# Design review: an antibody Fv against YflT

The starting design is an antibody Fv modelled against the heat-induced stress protein YflT. Structures and effects on binding are all computational predictions, not measurements.

Target sequence: MSEKLKAVVASTFIDKDTKEKHEVGSTYETESPDRISYLQEKGYLEESKHPPEDKGEEGNEENEFPKHSGGGYYELSNGEKVKGKEEAQKAQSDLDAGE

Starting design: VH: QVQLVQSGAEVKKPGSSVKVSCKASGYTFDFYEISWVRQAPGQGLEYLGIINPADGRTNYNEKFKGRVTITADKSTSTAYMELSSLRSEDTAVYYCARGPQPLVDSDGAFDVWGQGTMVTVSS VL: DVVMTQSPLSLPVTLGQPASISCRSSQSLVDSEGKNDLYWFQQRPGQSPRRLIYEASNRASGVPDRFSGSGSGTDFTLKISRVEAEDVGVYYCMQSRRAPYTFGQGTKLEIK

Structure prediction before any mutation:
């Protein structure tokens, strides 16, 4: 299960599932990296302002996978691209474990 | 009966401005975006821009940025498109159309159109 | 801008026969949720455009089932299984994957 992803609302919208209104400047949360990317592409969420790698997370050394490749995609050690940082980290962990 | 009703035809001189209104009824105005599209006589459709009435945020086609201004008045459920520095090539029918905000409805944009407003620019 | 190219631009069809209209985009229209951000519109003579298809293949409410959309990525098709007299008009594809939204040139369908 992915943890909740967060982004700042850039343009007011209403959540289709919950009917909750998300005002400009508030924080939107979802478990879906695809949803975050979609809303960012359409201008409803601000683009990520975090570093390409999360500074506070424990993980592999620099220049290791998953590696940010733009547009919310991360490249795995096998060359596959996965949308979302947390999904990419899980997929890379599975690759490492299944070697 | 979701409706978008536009203001009437206009005849304008070059160099002037025109402001077309689009009054919405039959739905919650803040839940949908309003787009503006034009069609010159005998020609295809051309996108001008969009407004989110909930917060007033706009996105314009760069071709028209600087000449087009789109606004919305929530109290009257009315959107407006103003085109300045008119030229003869701006002669067209101007349409408004709505589409759901992406999380309100997955149907996408442009589901309801206004009747169109003919703007004629001539000396 | 994403360029949308329709073919043919003029489409004479015999009543009761099928019609097919192609739309190609200069970039993939697949969005981050895996959907194709492509629409088809019909404009009858003297009328406003009417939405026929959204997300490349979903028929809008009230659109007869003789209209169908297909395709993915950069290559899309609108089909009319049996053309009726009321189908006369101009058909447009439109992409909403990237701002500004852009239309194809239009395909004029005529009864011959």
């Amino acid at each position: 299960m992915s943890e909740k992803l967060k982004a700042v609302v850039a343009s007011t919208f209403i959540d289709k599932d919950t009917k909750e209104k998300h005002e400009v400047g508030s924080t939107y949360e979802t478990e879906s990296p695809d949803r975050i990317s979609y809303l960012q592409e359409k201008g409803y969420l601000e683009e990520s302002k975090h570093p390409p790698e999360d500074k506070g997370e424990e993980g592999n050394e620099e220049n290791e996978f998953p590696k940010h490749s733009g547009g919310g995609y991360y490249e795995l050690s096998n060359g596959e691209k996965v949308k979302g940082k947390e999904e990419a980290q899980k997929a890379q962990s599975d690759l490492d474990a299944g070697e | 009966q979701v409706q978008l009703v536009q203001s009437g035809a206009e005849v304008k001189k070059p160099g002037s401005s025109v402001k077309v209104s689009c009054k919405a009824s039959g739905y919650t105005f803040d839940f949908y975006e309003i787009s503006w599209v034009r069609q010159a006589p005998g020609q295809g459709l051309e996108y001008l821009g969009i407004i989110n009435p909930a917060d007033g945020r706009t996105n314009y086609n760069e071709k028209f940025k600087g000449r087009v201004t789109i606004t919305a008045d929530k109290s009257t459920s009315t959107a407006y498109m103003e085109l300045s520095s008119l030229r003869s090539e701006d002669t067209a029918v101007y349409y408004c159309a709505r589409g759901p905000q992406p999380l309100v409805d997955s149907d996408g944009a442009f589901d309801v159109w206004g009747q169109g407003t003919m703007v004629t620019v001539s000396s | 801008d994403v360029v949308m190219t329709q073919s043919p631009l003029s489409l004479p069809v015999t009543l009761g026969q099928p019609a097919s209209i192609s739309c190609r985009s200069s970039q993939s229209l697949v969005d981050s949720e895996g959907k194709n951000d492509l629409y088809w519109f019909q404009q009858r003579p003297g009328q406003s455009p009417r939405r026929l298809i959204y997300e490349a293949s979903n028929r809008a409410s009230g659109v007869p089932d003789r209209f169908s959309g297909s395709g993915s990525g950069t290559d899309f098709t609108l089909k009319i299984s049996r053309v009726e007299a009321e189908d006369v008009g101009v058909y447009y594809c439109m992409q909403s994957r990237r701002a500004p939204y852009t239309f194809g040139q239009g395909t004029k369908l005529e009864i011959k």

Numbering is sequential along each chain, with no antibody scheme applied. H: and L: mark the binder's heavy and light chains, and unprefixed residues are the target's.

The Fv spans a loop, a strand and a helix. In CDR-H2, H:N52 and H:D55 hydrogen-bond to loop residues S11 and T12. H:F31 and H:V104 rest against strand residue I14, H:L103 lies among F13, R35 and L39, and H:E33 and H:P102 meet Y44. The light chain covers the helix around Y38, with salt bridges from L:E33 to R35, L:D37 to K42 and L:R97 to E41.

## Step 1: CDR-H3 and CDR-L3

With H:P102→L + H:L103→Y + L:R98→K, predicted affinity for the target falls. The mutations remove a rigid proline beside Y44 and put a larger, more polar ring where leucine meets F13, R35 and L39. L:R98 has no stable contact to lose. The variant cannot be placed reliably, so the cause is unclear, and the starting design remains the current lead.

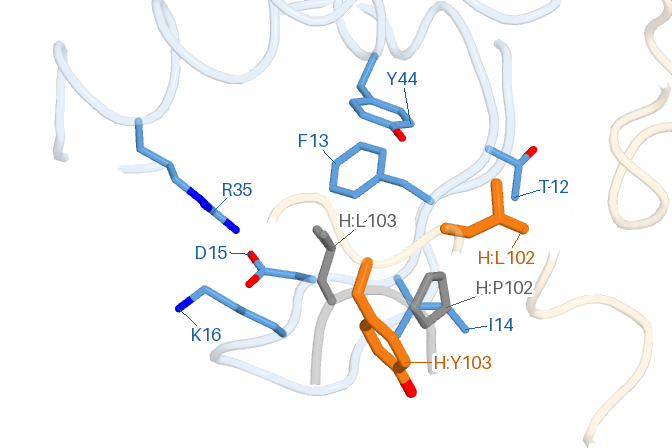
H:L103→Y and H:P102→L near F13, I14, R35 and Y44, with old side chains gray, new ones orange and target residues blue. In every panel, a dashed line is a polar contact in that particular model; the description keeps to bonds found in a majority of the models.

## Step 2: CDR-H2 and CDR-H3

Per the model, binding after H:N52→M + H:A54→T + H:V104→P moves downward relative to the current lead. The new pose is uncertain, and each mutation could contribute. Methionine cannot reproduce the asparagine's hydrogen bonds to S11 and T12, threonine adds bulk against T12, and proline constrains the backbone beside I14.

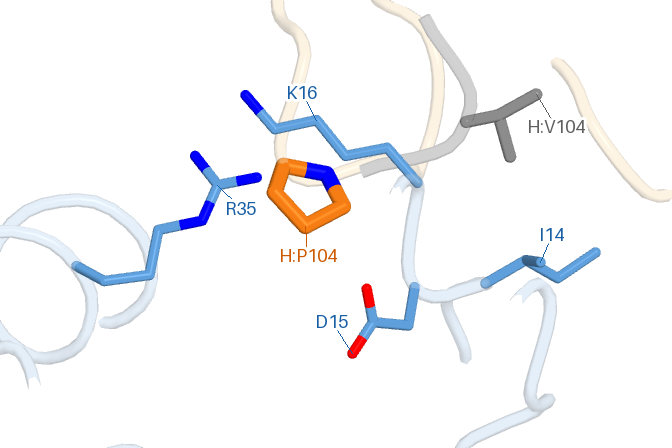
H:V104→P laid onto the earlier pose, near I14, D15, K16 and R35.

## Step 3: CDR-H1 and CDR-H3

Versus the current lead, the H:E33→L + H:P102→L + H:L103→I variant is predicted to be the stronger binder, and it becomes the lead. The pose shifts. H:L102 leaves the proline's place at Y44 to lie against F13 and I14, forming a backbone-to-backbone hydrogen bond with I14. H:I103 moves over to I14 and K16, H:V104 reaches Y44, and H:D105 gains a salt bridge to R35. Meanwhile, H:L33 gives up the glutamate's hydrogen bond to Y44, and H:F31 loses I14.

Proline has no backbone NH and limits loop shape, so replacing it plausibly lets CDR-H3 pair with the target strand, although this step does not isolate that mutation.

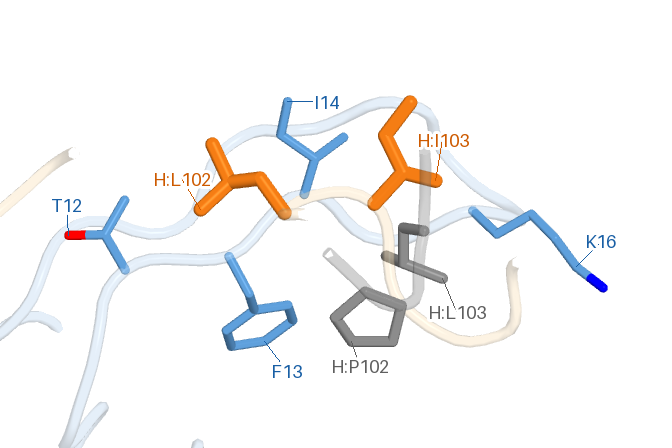
H:L103→I and H:P102→L near T12, F13, I14 and K16, with the old binder laid onto the new pose.

## Step 4: CDR-H2

With H:N52→R, computed affinity falls sharply. The asparagine hydrogen-bonds to S11 and the T12 backbone, and a long, charged arginine probably cannot fit the same geometry. No dependable pose confirms this, but the loss belongs to this mutation alone.

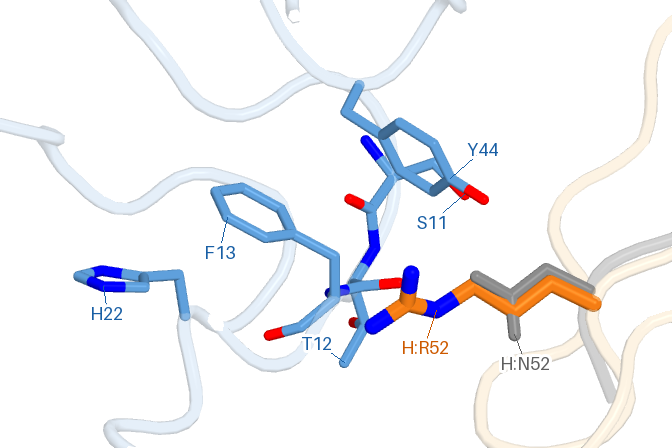
H:N52→R laid onto the earlier pose, near S11, T12, F13 and Y44.

## Step 5: CDR-H2, CDR-H3 and CDR-L1

Modelled binding after H:R57→L + H:P100→S + L:K35→G moves downward. In the lead, H:R57 hydrogen-bonds to the A10 backbone and lies against S11 and V24, while H:P100 only grazes Y44 and L:K35 has no consistent partner. Losing the arginine's reach may matter, as may looser loops, but the variant's placement is too uncertain to tell.

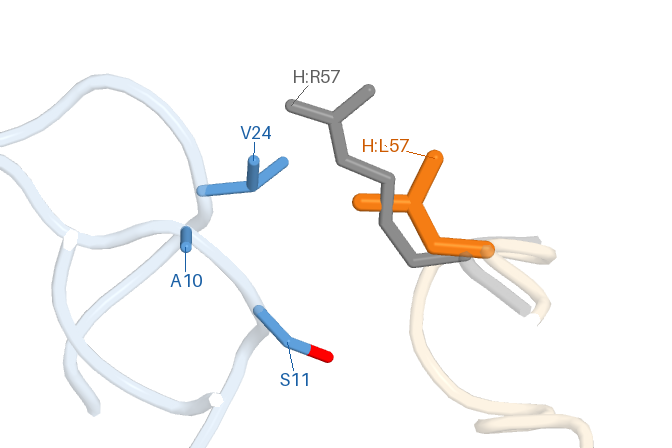
H:R57→L beside A10, S11 and V24.

## Step 6: CDR-H3

Versus the current lead, H:L102→P + H:I103→Y is expected to give a much weaker binder. Both mutations replace aliphatic residues lying along F13, I14 and K16, and no clear pose emerges. Proline may disrupt the backbone pairing with I14, and tyrosine may fit poorly in the isoleucine's place.

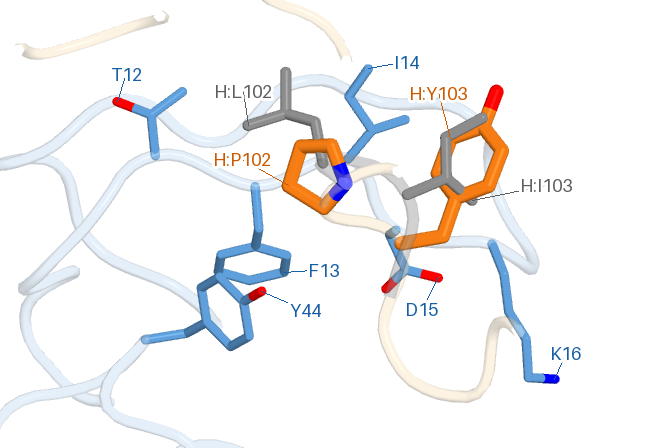
H:L102→P and H:I103→Y near F13, I14, K16 and Y44.

## Step 7: CDR-H3 and CDR-L1

With H:L102→A + L:S32→V, predicted affinity drops steeply. Alanine offers F13 and I14 much less nonpolar surface, and valine lacks the hydroxyl that bonds L:S32 to the D34 backbone. Either loss could be responsible, and the new contacts are unresolved.

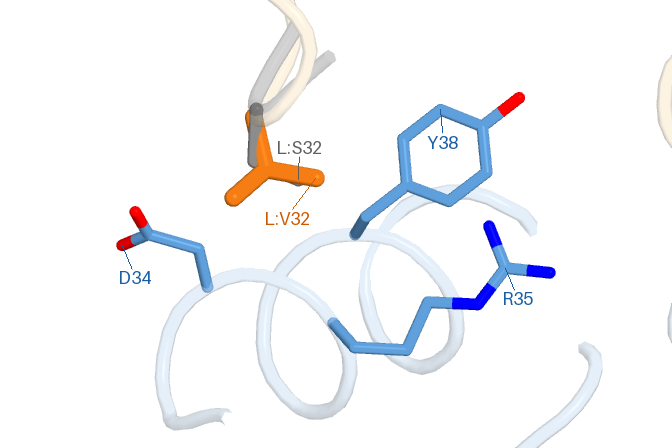
L:S32→V laid onto the earlier pose, near D34, R35 and Y38.

## Step 8: CDR-H3 and CDR-L3

Per the model, binding after H:I103→F + L:R97→L moves far below the current lead. An aromatic ring replaces the compact side chain on I14 and K16, and leucine cannot keep the arginine's salt bridge to E41. Without a trustworthy pose, both shape and charge remain possible causes.

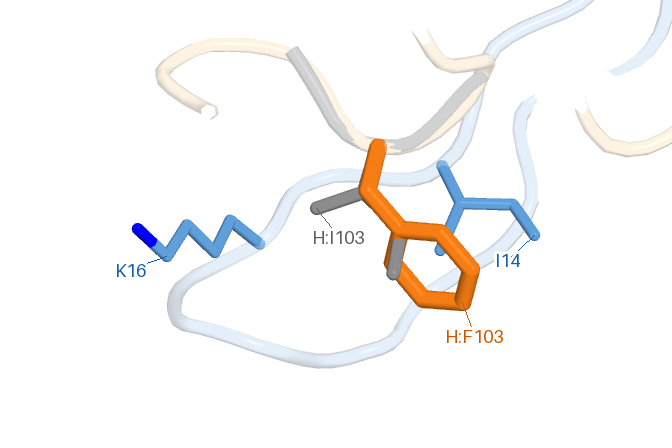
H:I103→F beside I14 and K16.

## Step 9: CDR-L1 and CDR-L3

The L:D37→E + L:S96→F variant is predicted to bind more strongly than the current lead, and both mutations carry forward. L:E37 only brushes Y38 and K42, whereas the aspartate forms a salt bridge with K42. L:F96 keeps the serine's hydrogen bond to K42, which comes from the binder's backbone. These contacts do not explain the gain.

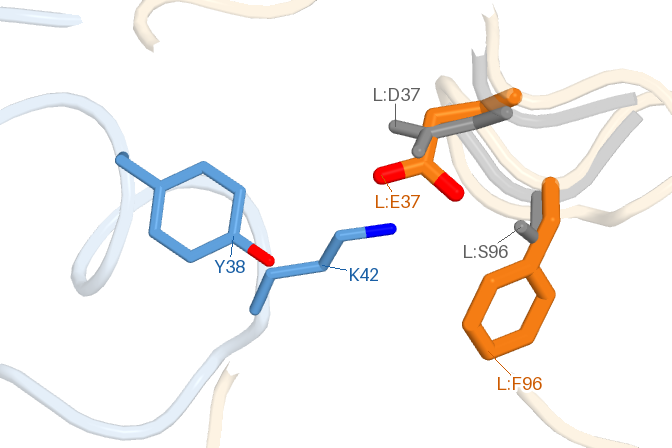
L:S96→F and L:D37→E near Y38 and K42, with the old binder laid onto the new pose.

## Step 10: CDR-H3 and CDR-L1

With H:L102→P + L:V30→L + L:E37→D, computed affinity falls a long way, and the pose is uncertain. L:V30 and L:E37 have little contact with the target in the lead, whereas H:L102 engages the strand through both side chain and backbone. The proline is therefore the likeliest cause, consistent with step 6.

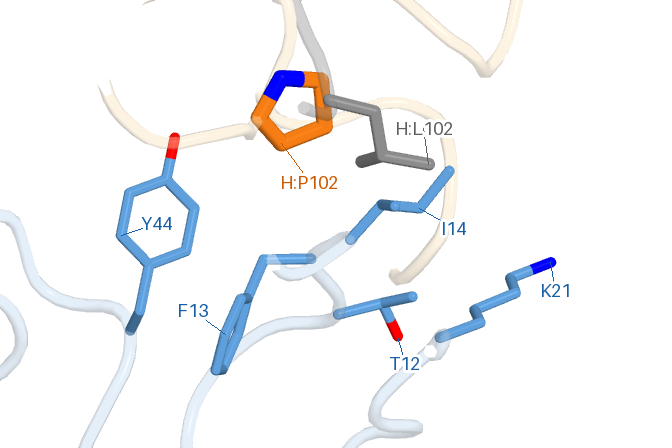
H:L102→P laid onto the earlier pose, near T12, F13, I14 and Y44.

## Step 11: CDR-L1

Modelled binding after L:E33→Y moves upward, making this the current lead. The position trades a salt bridge with R35 for packing against Y38. Next door, L:S32 switches its hydrogen bonding from the D34 backbone to E41. L:F96 loses its bond to K42, and H:R57 shifts from S11 to V24.

This single mutation suggests that the helix, despite its many charges, rewards aromatic contact at Y38, though the surrounding adjustments may also contribute.

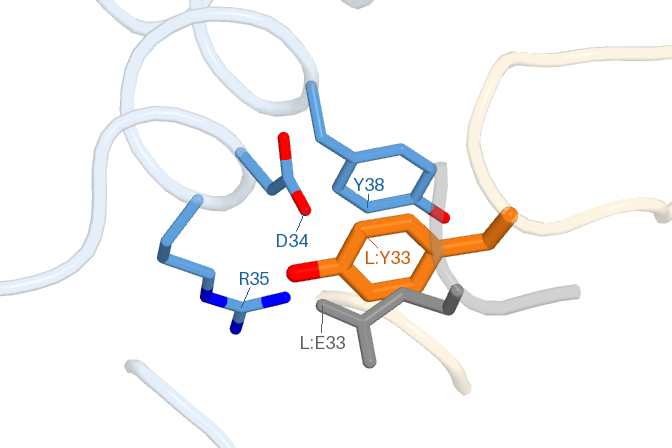
L:E33→Y beside D34, R35 and Y38.

## Step 12: CDR-H1, CDR-H3 and CDR-L3

Versus the current lead, H:F31→Y + H:S106→T + L:A99→S is expected to give the stronger binder, and all three are kept. None of the replaced residues holds a steady contact. Now H:Y31 rests on I14 and H:T106 grazes K16, while L:S99 remains unengaged and H:V104 loses contact with L39. Added cover for the nonpolar I14 is a plausible reason, but the tyrosine is not tested alone.

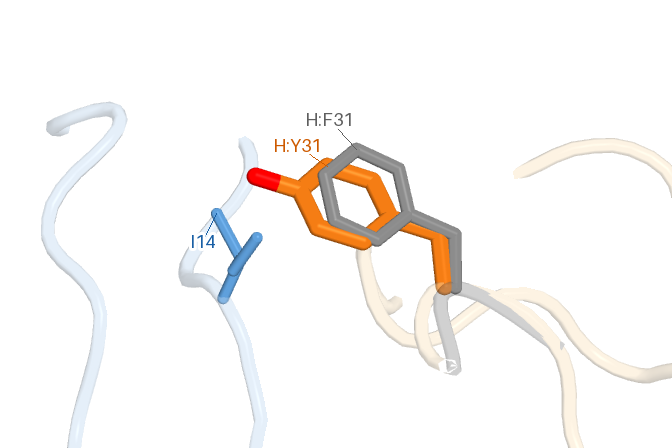
H:F31→Y beside I14.

## Step 13: CDR-H2 and CDR-H3

With H:D55→G + H:V104→I, predicted affinity falls sharply. Glycine loses the aspartate's hydrogen bonds to S11 and T12 and its packing against T12 and V24, although the H:A54 backbone picks up a bond to T12. H:I104 preserves the valine's contacts with F13 and Y44 and its backbone pairing with I14. That points to the missing aspartate as the more likely cause.

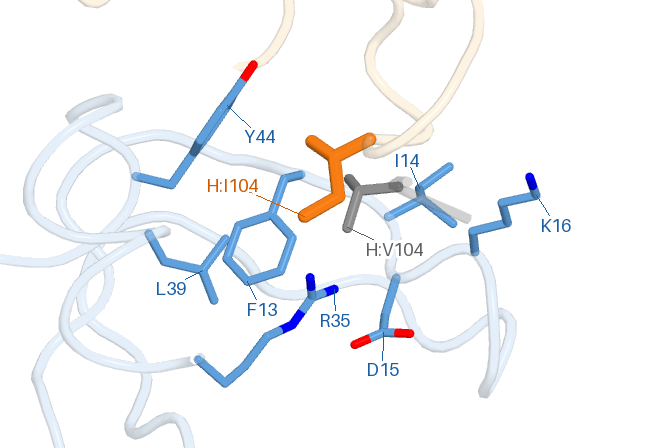
H:V104→I among F13, I14, L39 and Y44.

## Step 14: CDR-H3 and CDR-L1

Per the model, binding after H:L102→P + H:I103→Y + L:Y33→E moves steeply downward. The pose shifts toward contacts like those of the starting design. H:P102 meets F13 and Y44, and H:Y103 leaves I14 and K16 for F13, R35, Y38 and L39. L:E33 forms a salt bridge to R35 in place of the hydrogen bond that tyrosine makes in the lead.

Positions H:102 and H:104 both lose their backbone bonds to I14. The extra helix contacts apparently cannot replace that strand pairing.

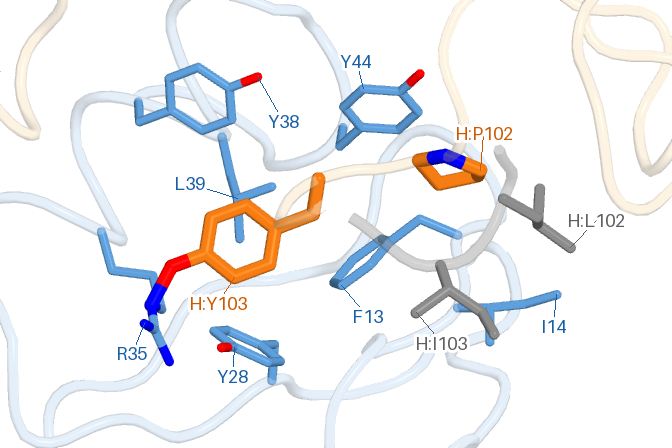
H:I103→Y and H:L102→P near F13, R35, Y38, L39 and Y44, with the old binder laid onto the new pose.

## Step 15: CDR-H3 and CDR-L1

Versus the current lead, the H:I103→R + H:T106→D + L:S32→N variant is predicted to be the weaker binder. H:R103 still lies against I14 and K16, and H:D106 remains marginal. L:N32 turns from E41 toward Y38 and the D34 backbone, while L:D31 loses a salt bridge to K42. These polar losses may outweigh the new contacts, and a positive arginine beside K16 may add a cost.

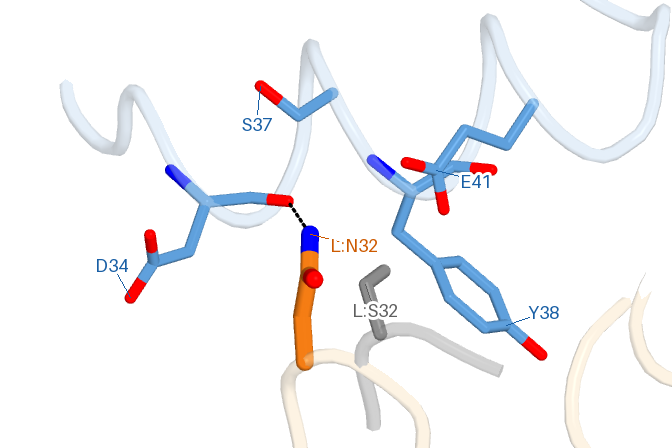
L:S32→N near D34, S37, Y38 and E41.

## Step 16: CDR-H3 and CDR-L1

With H:I103→F + L:S32→P, computed affinity drops greatly. In a shifted pose, H:F103 keeps I14 but loses K16, and the H:D105 backbone also lets go of K16. L:P32 rests against D34 and Y38 and has neither the hydroxyl nor the NH of serine, so the bonds to E41 disappear. Both sites probably suffer, but their shares cannot be separated.

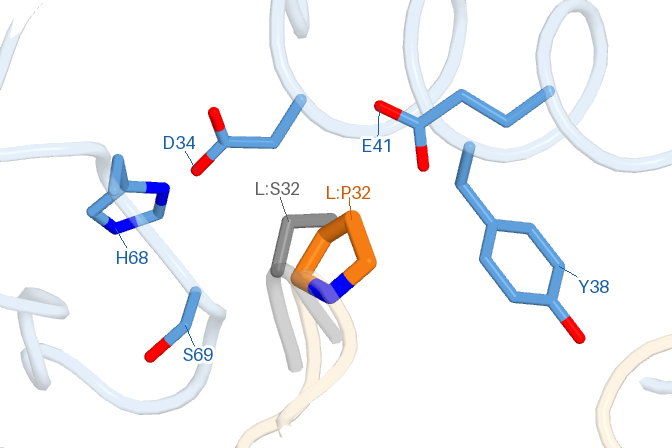
L:S32→P near D34, Y38 and E41, with the old binder laid onto the new pose.

## Step 17: CDR-H3

Modelled binding after H:L102→F + H:I103→L moves far downward, so the lead is unchanged. Both residues stay hydrophobic, yet the variant finds no reliable pose. The surface along F13, I14 and K16 seems to select for side-chain size and branching as well as nonpolar character.

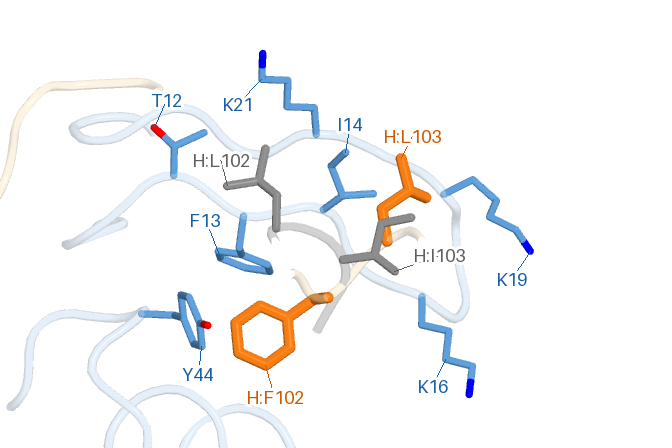
H:L102→F and H:I103→L laid onto the earlier pose, near F13, I14, K16 and Y44.

## The final design

The best design is the lead from step 12, which combines the mutations of steps 3, 9, 11 and 12. It is predicted to bind far better than the start, and its interface is modelled with confidence.

Final sequence: VH: QVQLVQSGAEVKKPGSSVKVSCKASGYTFDYYLISWVRQAPGQGLEYLGIINPADGRTNYNEKFKGRVTITADKSTSTAYMELSSLRSEDTAVYYCARGPQLIVDTDGAFDVWGQGTMVTVSS VL: DVVMTQSPLSLPVTLGQPASISCRSSQSLVDSYGKNELYWFQQRPGQSPRRLIYEASNRASGVPDRFSGSGSGTDFTLKISRVEAEDVGVYYCMQFRRSPYTFGQGTKLEIK

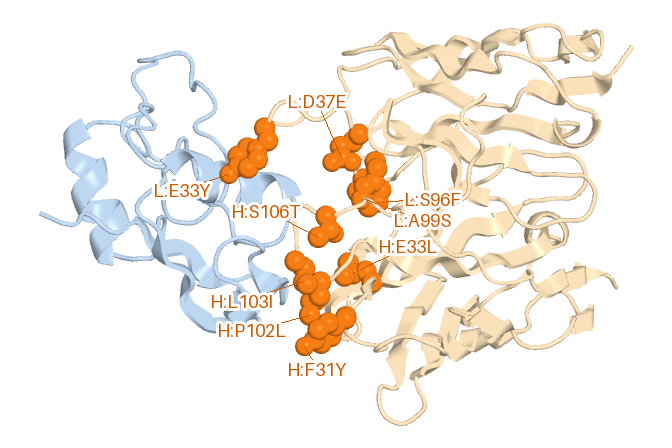
The whole final complex, with the target pale blue, the binder pale orange and side chains that differ from the start as orange spheres.

## What YflT wants from a binder

The predictions favor a CDR-H3 that pairs its backbone with I14 through H:L102 and H:V104. Together with H:I103, these medium-sized aliphatic residues cover F13, I14, K16 and Y44. H:Y31 adds an aromatic contact on I14, and H:D105 links the loop to R35 and Y38.

At S11 and T12, they favor short, polar side chains, as in H:N52 and H:D55. Along the helix, they favor aromatic L:Y33 on Y38, small hydrogen-bonding L:S32 at E41, and complementary charges: L:R97 for E41, and L:D31 and L:E37 for K42.

The clearest things to avoid are arginine at H:52 and proline at H:102. Variants with aromatics at H:103, alanine or phenylalanine at H:102, glycine at H:55 or a replacement for L:S32 are also predicted to bind more weakly. Except for H:N52→R, these warnings all rest on combined mutations.